# Shaping a minibinder against an Arthrobacter esterase

The target is an esterase, an enzyme that hydrolyzes ester bonds, from an unclassified Arthrobacter. The sequence may cover only one domain.

Target sequence: MPPGGAQPELPVAVFLHGRGGDHSVLLEGLAGAEALERHLAAGGAPFALAAVDGGDTWWHRRADGTDTQAMLVQEFAPQLGRLGFDLGRIGLFGLSMGGFGALLLASQGRLPGVRAVAAMSPAVWAAYDPRLEGAFDGPADFAAHNVFALRPALAALPKRIDCGTGDDLAATVRDYRAGLPGAVDGGFQPGGHDDSYWRSILPDVLAFLGRHLG

The site is a largely hydrophobic strand, flanked by helices and loops that mix greasy and polar side chains. The binder has 71 residues and begins without a reliable docking position.

Starting binder: MIKNESDGKFSFSFEDEDNKFVVVAVFKDEDDVESLKKFERKALELFEELFKENGKKKNKFSIKFTIFKKA

Predicted complex (target, then binder):
């Protein structure tokens, strides 16, 4: 045992924002610092939150060469490690586009140390539709990043998925959840596709993350 | 920019046109004085390295985070 008491590096949960957002959604849209403070005051296991700008890339490599997954894996996570966070205990969570991004990153297994994933109202689809061109660069890009097809990769990973019952995505989120292997935390509560709903479920999301990062 | 709050909270922010990420951690009073100092030291080292690597106006990564000390 090292002298002076071990200062265990905190686990870190990485937040992925939705379309039109940036890193500020975590603190300003979700009141994330206040929610984290309440989690700890209630006896929850300690961990840090982090968020990074992903642009409107849908959290994957795009045809113009932008590659937000490479940024997360090769740049952002190593910087969190340099700040002293425990990269063996990473959580992923996000909303809307970022809920898709969290599920995608967890499913592809490119980031070592991911221990749990939570998606709030994830923007997910089972099949390509040309209306998804803003999110994907065509059918091949969609197929390579189809989280429905990747569900088996989440078998051993703790996962939580929430969606408002008034959200247009609720039906596709139900279909996504139904095909996941293993237990899926979360569910459906009254609410829409908005900050009010996401703030309302954030305490339970943080409790879920704390149970699996602590 | 590093900002110490009078209520025992610690906030850390860096302002430029390229603020790209935020980190939030909350520390308990008595457990965490060394953890706060360690965070501050590592964050300042990271800022210095990012500025050196870019040499000019800040571009891809900046650090902005708030640390609270639990009462």
């Amino acid at each position: 045992m090292p002298p002076g008491g071990a200062q265990p590096e905190l686990p870190v949960a990485v937040f992925l924002h939705g379309r039109g957002g940036d890193h500020s959604v975590l603190l300003e849209g979700l009141a994330g610092a206040e929610a984290l403070e309440r989690h700890l005051a209630a006896g929850g296991a300690p961990f840090a939150l982090a968020a990074v700008d992903g642009g409107d890339t849908w959290w994957h490599r795009r045809a113009d060469g932008t590659d937000t997954q490479a940024m997360l894996v090769q740049e952002f996570a190593p910087q969190l490690g340099r700040l002293g966070f425990d990269l063996g205990r990473i959580g992923l969570f996000g909303l809307s586009m970022g809920g898709f991004g969290a599920l995608l990153l967890a499913s592809q297994g490119r980031l070592p140390g991911v221990r749990a994933v939570a998606a709030m109202s994830p923007a997910v689809w089972a099949a390509y539709d040309p209306r998804l061109e803003g999110a994907f660069d065509g059918p091949a890009d969609f197929a390579a990043h189809n989280v429905f097809a990747l569900r088996p990769a989440l078998a051993a990973l703790p996962k939580r998925i929430d969606c408002g019952t008034g959200d247009d995505l609720a039906a596709t989120v139900r279909d996504y959840r139904a095909g996941l292997p293993g237990a899926v935390d979360g569910g459906f509560q009254p609410g829409g596709h908005d900050d009010s709903y996401w703030r309302s479920i954030l305490p339970d999301v943080l409790a879920f993350l704390g149970r699996h990062l602590g | 920019m590093i900002k110490n709050e009078s209520d025992g909270k610690f906030s850390f922010s860096f302002e430029d046109e390229d603020n790209k990420f935020v980190v939030v951690a909350v520390f308990k009073d008595e457990d965490d004085v060394e953890s706060l100092k360690k965070f501050e030291r590592k964050a300042l080292e990271l800022f210095e390295e990012l500025f050196k690597e870019n040499g000019k106006k800040k571009n891809k990564f900046s650090i902005k985070f708030t640390i609270f000390k639990k009462a």

Every structure and every shift in binding described here is computed, not measured. Each mutant is compared with the parent, the best design so far, and all changes are in the binder.

## The strands and the helix

Problem: What happens with F to V at position 27 in the second strand, F to A at position 39 in the helix, and I to V at position 63 in the third strand?

Solution: The mutant scores below the parent. All three changes shrink hydrophobic side chains, but neither design docks convincingly, so contacts offer no explanation.

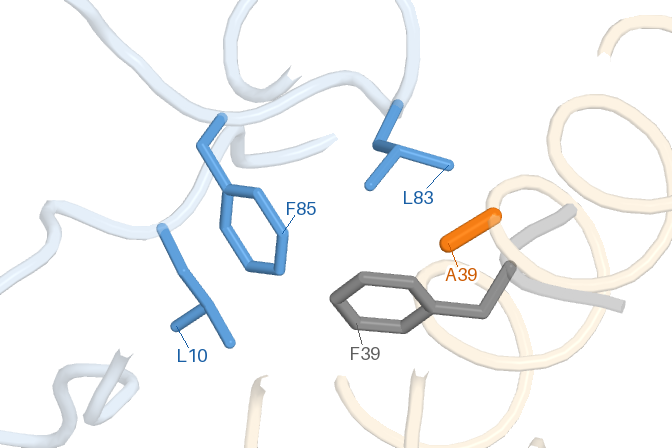
F to A at position 39 near target L10, L83 and F85, with the old side chain gray, the new one orange and target residues blue. Each close-up shows one of several predicted models, with close polar atoms joined by dashes; some don't hold up in repeat predictions, and the text doesn't count them.

Problem: What about V to A at position 24 in the second strand, with F to Y at position 39 and K to N at position 42 in the helix?

Solution: This mutant comes out ahead in the prediction and becomes the parent. A defined interface appears. Binder A24 rests on target L27 and pairs backbones with target L49. Binder Y39 nestles among target L10, L83, G84 and F85 and hydrogen-bonds to the L10 backbone, as phenylalanine's side chain cannot. Binder N42 touches target L83 and hydrogen-bonds to its backbone. Any of the three changes could be responsible.

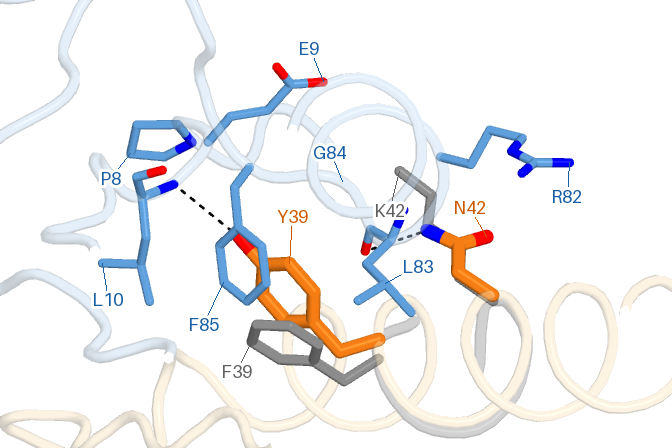
F to Y at position 39 and K to N at position 42, with target P8, E9, L10 and R82 through F85.

Problem: How do D to I at position 7 and N to Q at position 19, in the first and second strands, affect the complex?

Solution: They are predicted to stabilize it, and both are kept. Position 7 has no lasting target contact either way. Binder N19 had none either, but Q19 hydrogen-bonds to target Q79, plausibly because its extra methylene brings the amide within reach.

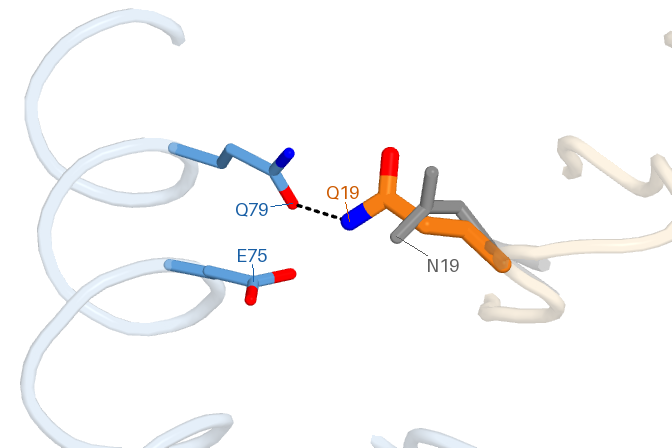
N to Q at position 19, with target E75 and Q79.

Problem: What follows from N to F at position 42 and A to M at position 43, both in the helix?

Solution: The mutant scores far below the parent. Binder N42 hydrogen-bonded to the backbone of target L83, and A43 grazed that residue. Now the binder has no dependable placement. Losing the amide, adding bulk, or both may be the cause.

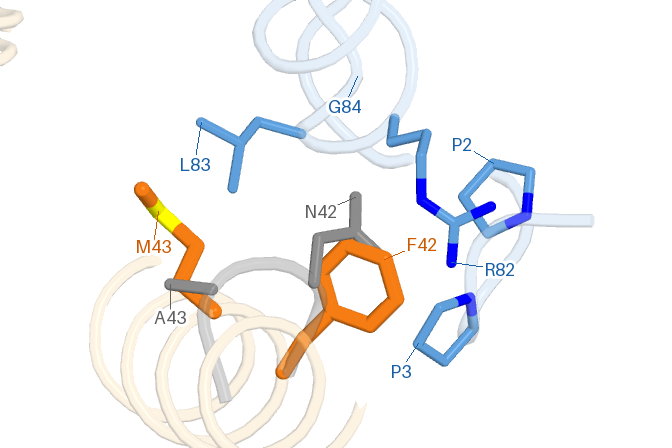
N to F at position 42 and A to M at position 43, with target P2, P3, R82, L83 and G84.

## Along the binder's sheet

Problem: What is the effect of K to R at position 9 in the first strand and K to E at position 28 in a loop?

Solution: Predicted binding is about level, so the parent stays. Binder R9 keeps the positive charge and the salt bridge to target E37. Binder K28 skimmed target L40 and G44, whereas E28 leans on L40 and hydrogen-bonds to the target's A41 backbone, with no evident net benefit.

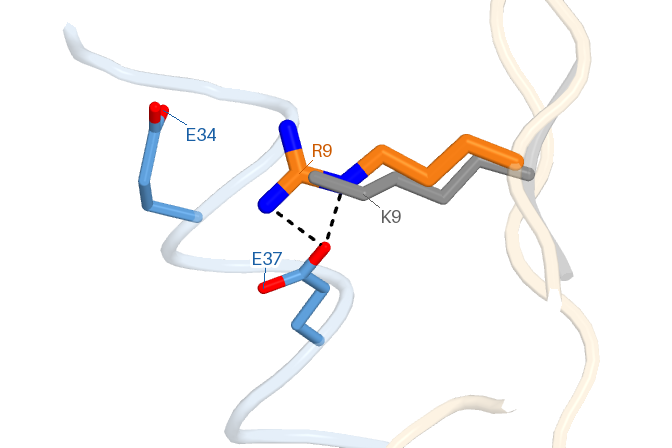
K to R at position 9, with target E34 and E37.

Problem: How does the design fare with A to K at position 24 in the second strand and E to M at position 45 in the helix?

Solution: It comes out behind in the prediction. Binder K24 retains alanine's contacts with target L27 and L49 and also reaches target A33, while position 45 stays off the interface. No lost contact explains the decline, though a charge may sit poorly in these greasy surroundings.

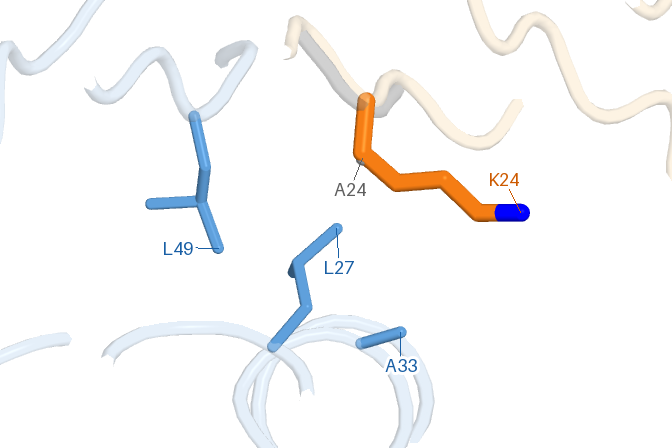
A to K at position 24, with target L27, A33 and L49.

Problem: What do F to L at position 21 and V to F at position 26 do in the second strand?

Solution: They are predicted to diminish binding sharply. Binder F21 lay against target V52 and F76, but L21 reaches only F76. Binder V26 fitted against target L36, E37 and L40, while F26 merely brushes target L10 and L36. One side chain may be too small and the other too large.

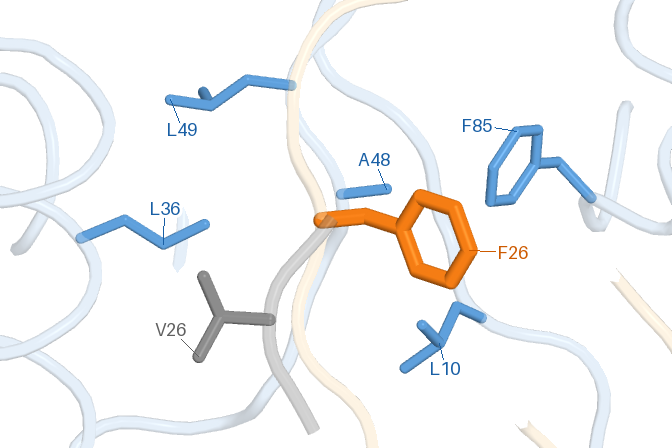
V to F at position 26, with the old binder laid onto the new pose and target L10, L36, A48, L49 and F85 drawn.

Problem: In the same strand, what about K to N at position 20, F to W at position 21 and V to Y at position 22?

Solution: The predicted effect is negative. The three positions keep their contacts and add more: binder N20 hydrogen-bonds to target D53, W21 reaches target Q79 and L83, and Y22 hydrogen-bonds to the target's L27 backbone. Binder Q19 also bonds to target E75. However, binder A24 loses its hold on target L27, suggesting that the larger rings disturb the strand's fit.

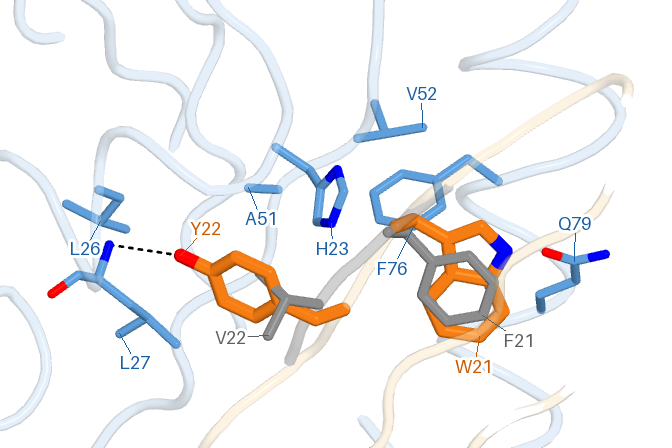
F to W at position 21 and V to Y at position 22, with target H23, L26, L27, A51, V52, F76 and Q79.

## The core and its margins

Problem: What comes of G to F at position 8 and V to T at position 26 in the strands, plus S to L at position 35 in the helix?

Solution: This mutant scores above the parent and replaces it. Threonine has nearly valine's shape, and binder T26 still meets target L36, E37 and L40. Position 8 remains off the interface, and binder L35 gains only a glancing touch on target Q7. These contacts leave the gain largely unexplained.

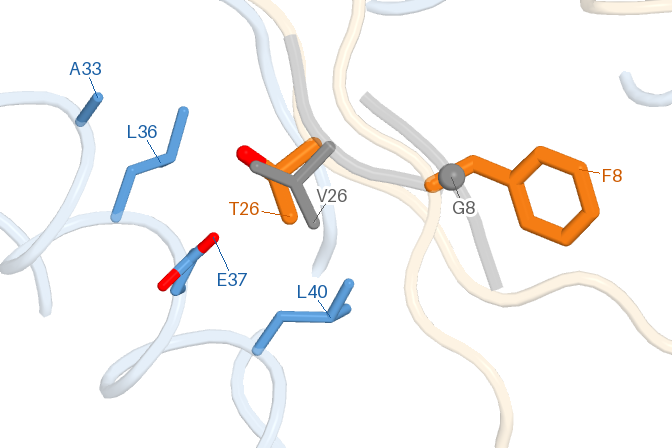
V to T at position 26 and G to F at position 8, with target A33, L36, E37 and L40.

Problem: How about E to N at position 5 in the first strand, L to F at position 50 in the helix and N to Y at position 59 in a loop?

Solution: The trio is predicted to destabilize the complex. Binder position 50 just grazes target Q79 before and after, and the others make no persistent contact, so the interface reveals no cause.

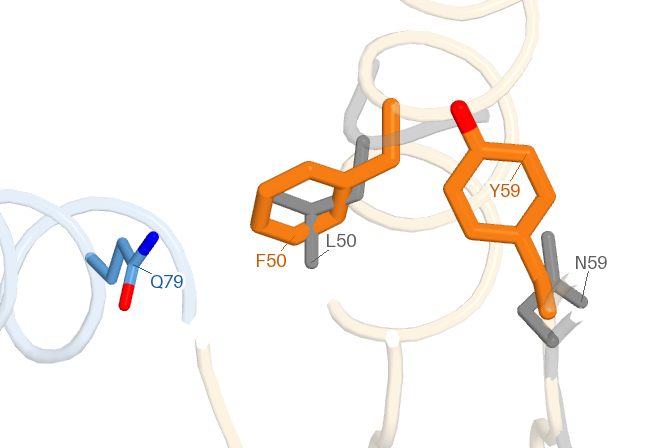
L to F at position 50 and N to Y at position 59, with target Q79.

Problem: What happens in the strands with F to G at position 12, A to P at position 25 and T to I at position 26?

Solution: The mutant falls far behind in the prediction. In the parent, binder F12 covers target L83, A25 meets target A48, and T26 meets target L36, E37 and L40. Now no reliable docking remains. Glycine removes a ring and proline lacks the backbone NH used in sheets, so either could undermine the strands, although isoleucine may contribute.

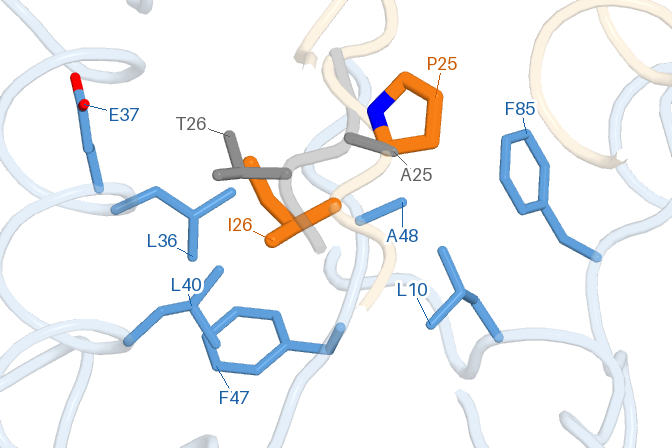
A to P at position 25 and T to I at position 26, with target L10, L36, E37, L40, F47, A48 and F85.

Problem: What about F to T at position 10 in the first strand, E to F at position 30 in a loop and L to F at position 50 in the helix?

Solution: The predicted effect is strongly negative. Binder T10 gives up the ring's contact with target F85, position 50 loses its light touch on target Q79, and position 30 stays unengaged. Binder F12 and K20 also lose packing against target L83 and D53, respectively. Binder D32 and F68 newly reach target Q7 and E37, but this apparently cannot compensate.

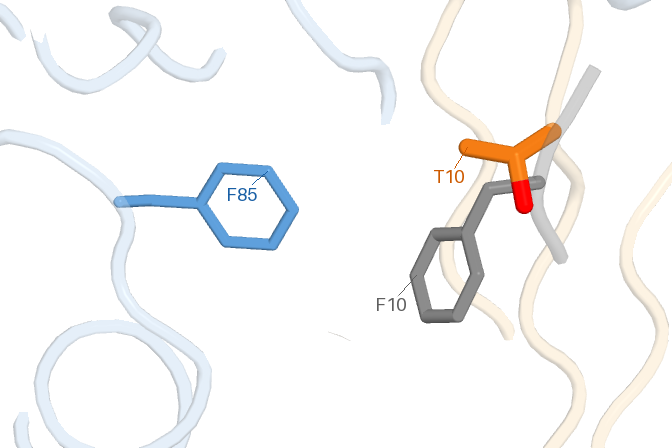
F to T at position 10, with target F85.

## The rim of the interface

Problem: How does the binder respond to F to L at position 27 in the second strand, D to P at position 31 in a loop and E to I at position 40 in the helix?

Solution: These changes are predicted to boost binding and are carried forward. Binder F27 hardly reached target L40, whereas L27 settles against target L10, perhaps because the smaller, flexible side chain fits better. Positions 31 and 40 stay off the target but could help through the binder's fold.

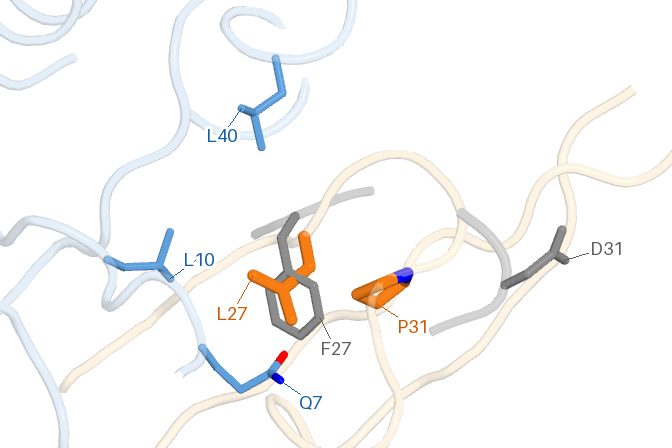
F to L at position 27 and D to P at position 31, with target Q7, L10 and L40.

Problem: What results from S to G at position 6 in the first strand, with K to E at position 37 and L to F at position 50 in the helix?

Solution: The mutant scores below the parent. Binder F50 presses more fully on target Q79 than leucine did, and the other two positions stay out of contact. The contacts do not account for the drop.

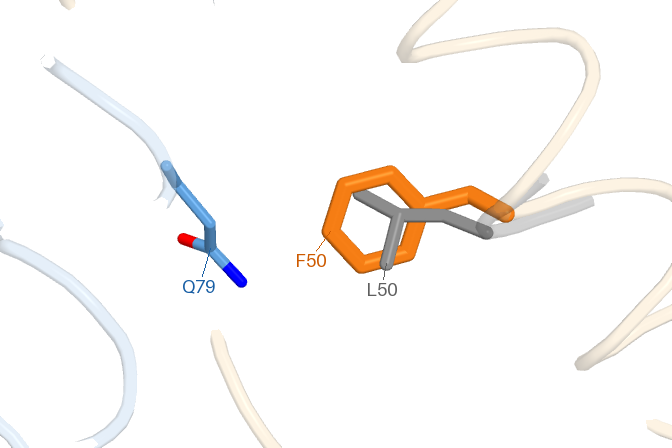
L to F at position 50, with target Q79.

Problem: What do K to S at position 9 in the first strand and F to L at position 65 in the third strand do?

Solution: The prediction is essentially unchanged, and the parent stays. Binder S9 forfeits the salt bridge to target E37, suggesting that it is dispensable. Position 65 remains off the interface. Binder F10 and L46 also slip off target F85 and R82, respectively, without obvious cost.

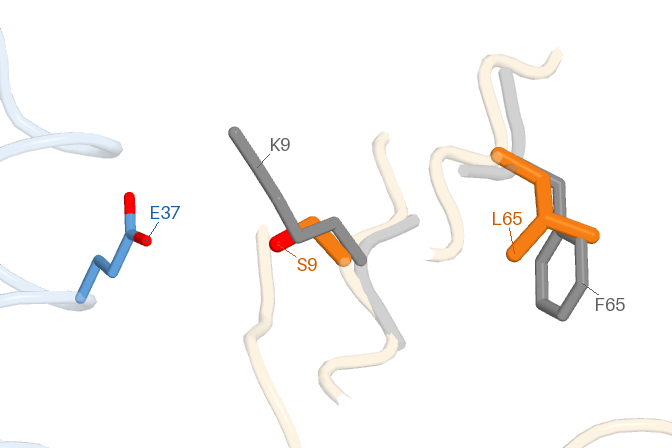
K to S at position 9 and F to L at position 65, with target E37.

## What this target wants

The best design is the one that introduces L27, P31 and I40. It scores far above the start and has a confidently modelled interface.

Final binder: MIKNESIFKFSFSFEDEDQKFVVAATLKDEPDVELLKKYIRNALELFEELFKENGKKKNKFSIKFTIFKKA

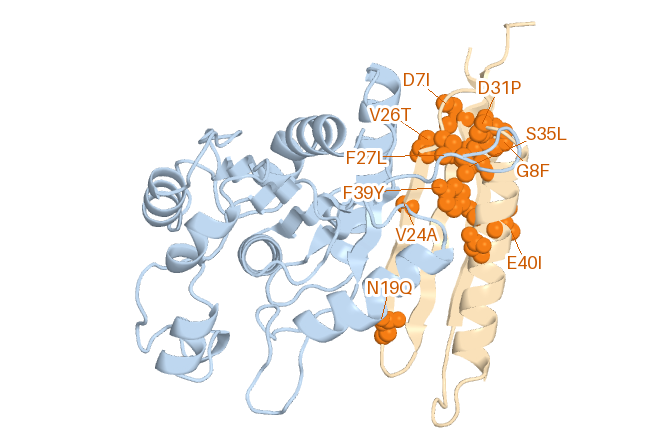
The final complex, with the target pale blue, the binder pale orange and side chains that differ from the start as orange spheres.

The predictions favor a binder strand that pairs with the target's, joining binder positions 20, 22 and 24 to the backbones of target D53, A51 and L49. Its side chains are mostly compact: V22, V23, A24, A25, T26 and L27. Binder F21 supplies a ring for target V52 and F76, and Q19 an amide for target Q79.

Around target L10, L83 and F85, the favored binder offers aromatic F10, F12 and Y39, with the Y39 hydroxyl and N42 amide bonding to the target's backbone. Binder L46 lies against target Q79, R82 and L83. At the rim, binder K9, K38 and E49 pair with target E37, E9 and R82, although the K9 bridge appears optional.

The predictions caution against bulk at binder positions 22, 26, 42 and 43, lysine at 24, proline at 25, phenylalanine at 50, and replacing the phenylalanines at 10, 12 and 21. Each of these is tested only alongside other changes, so the warnings are tentative. Extra contacts alone do not ensure better predicted binding.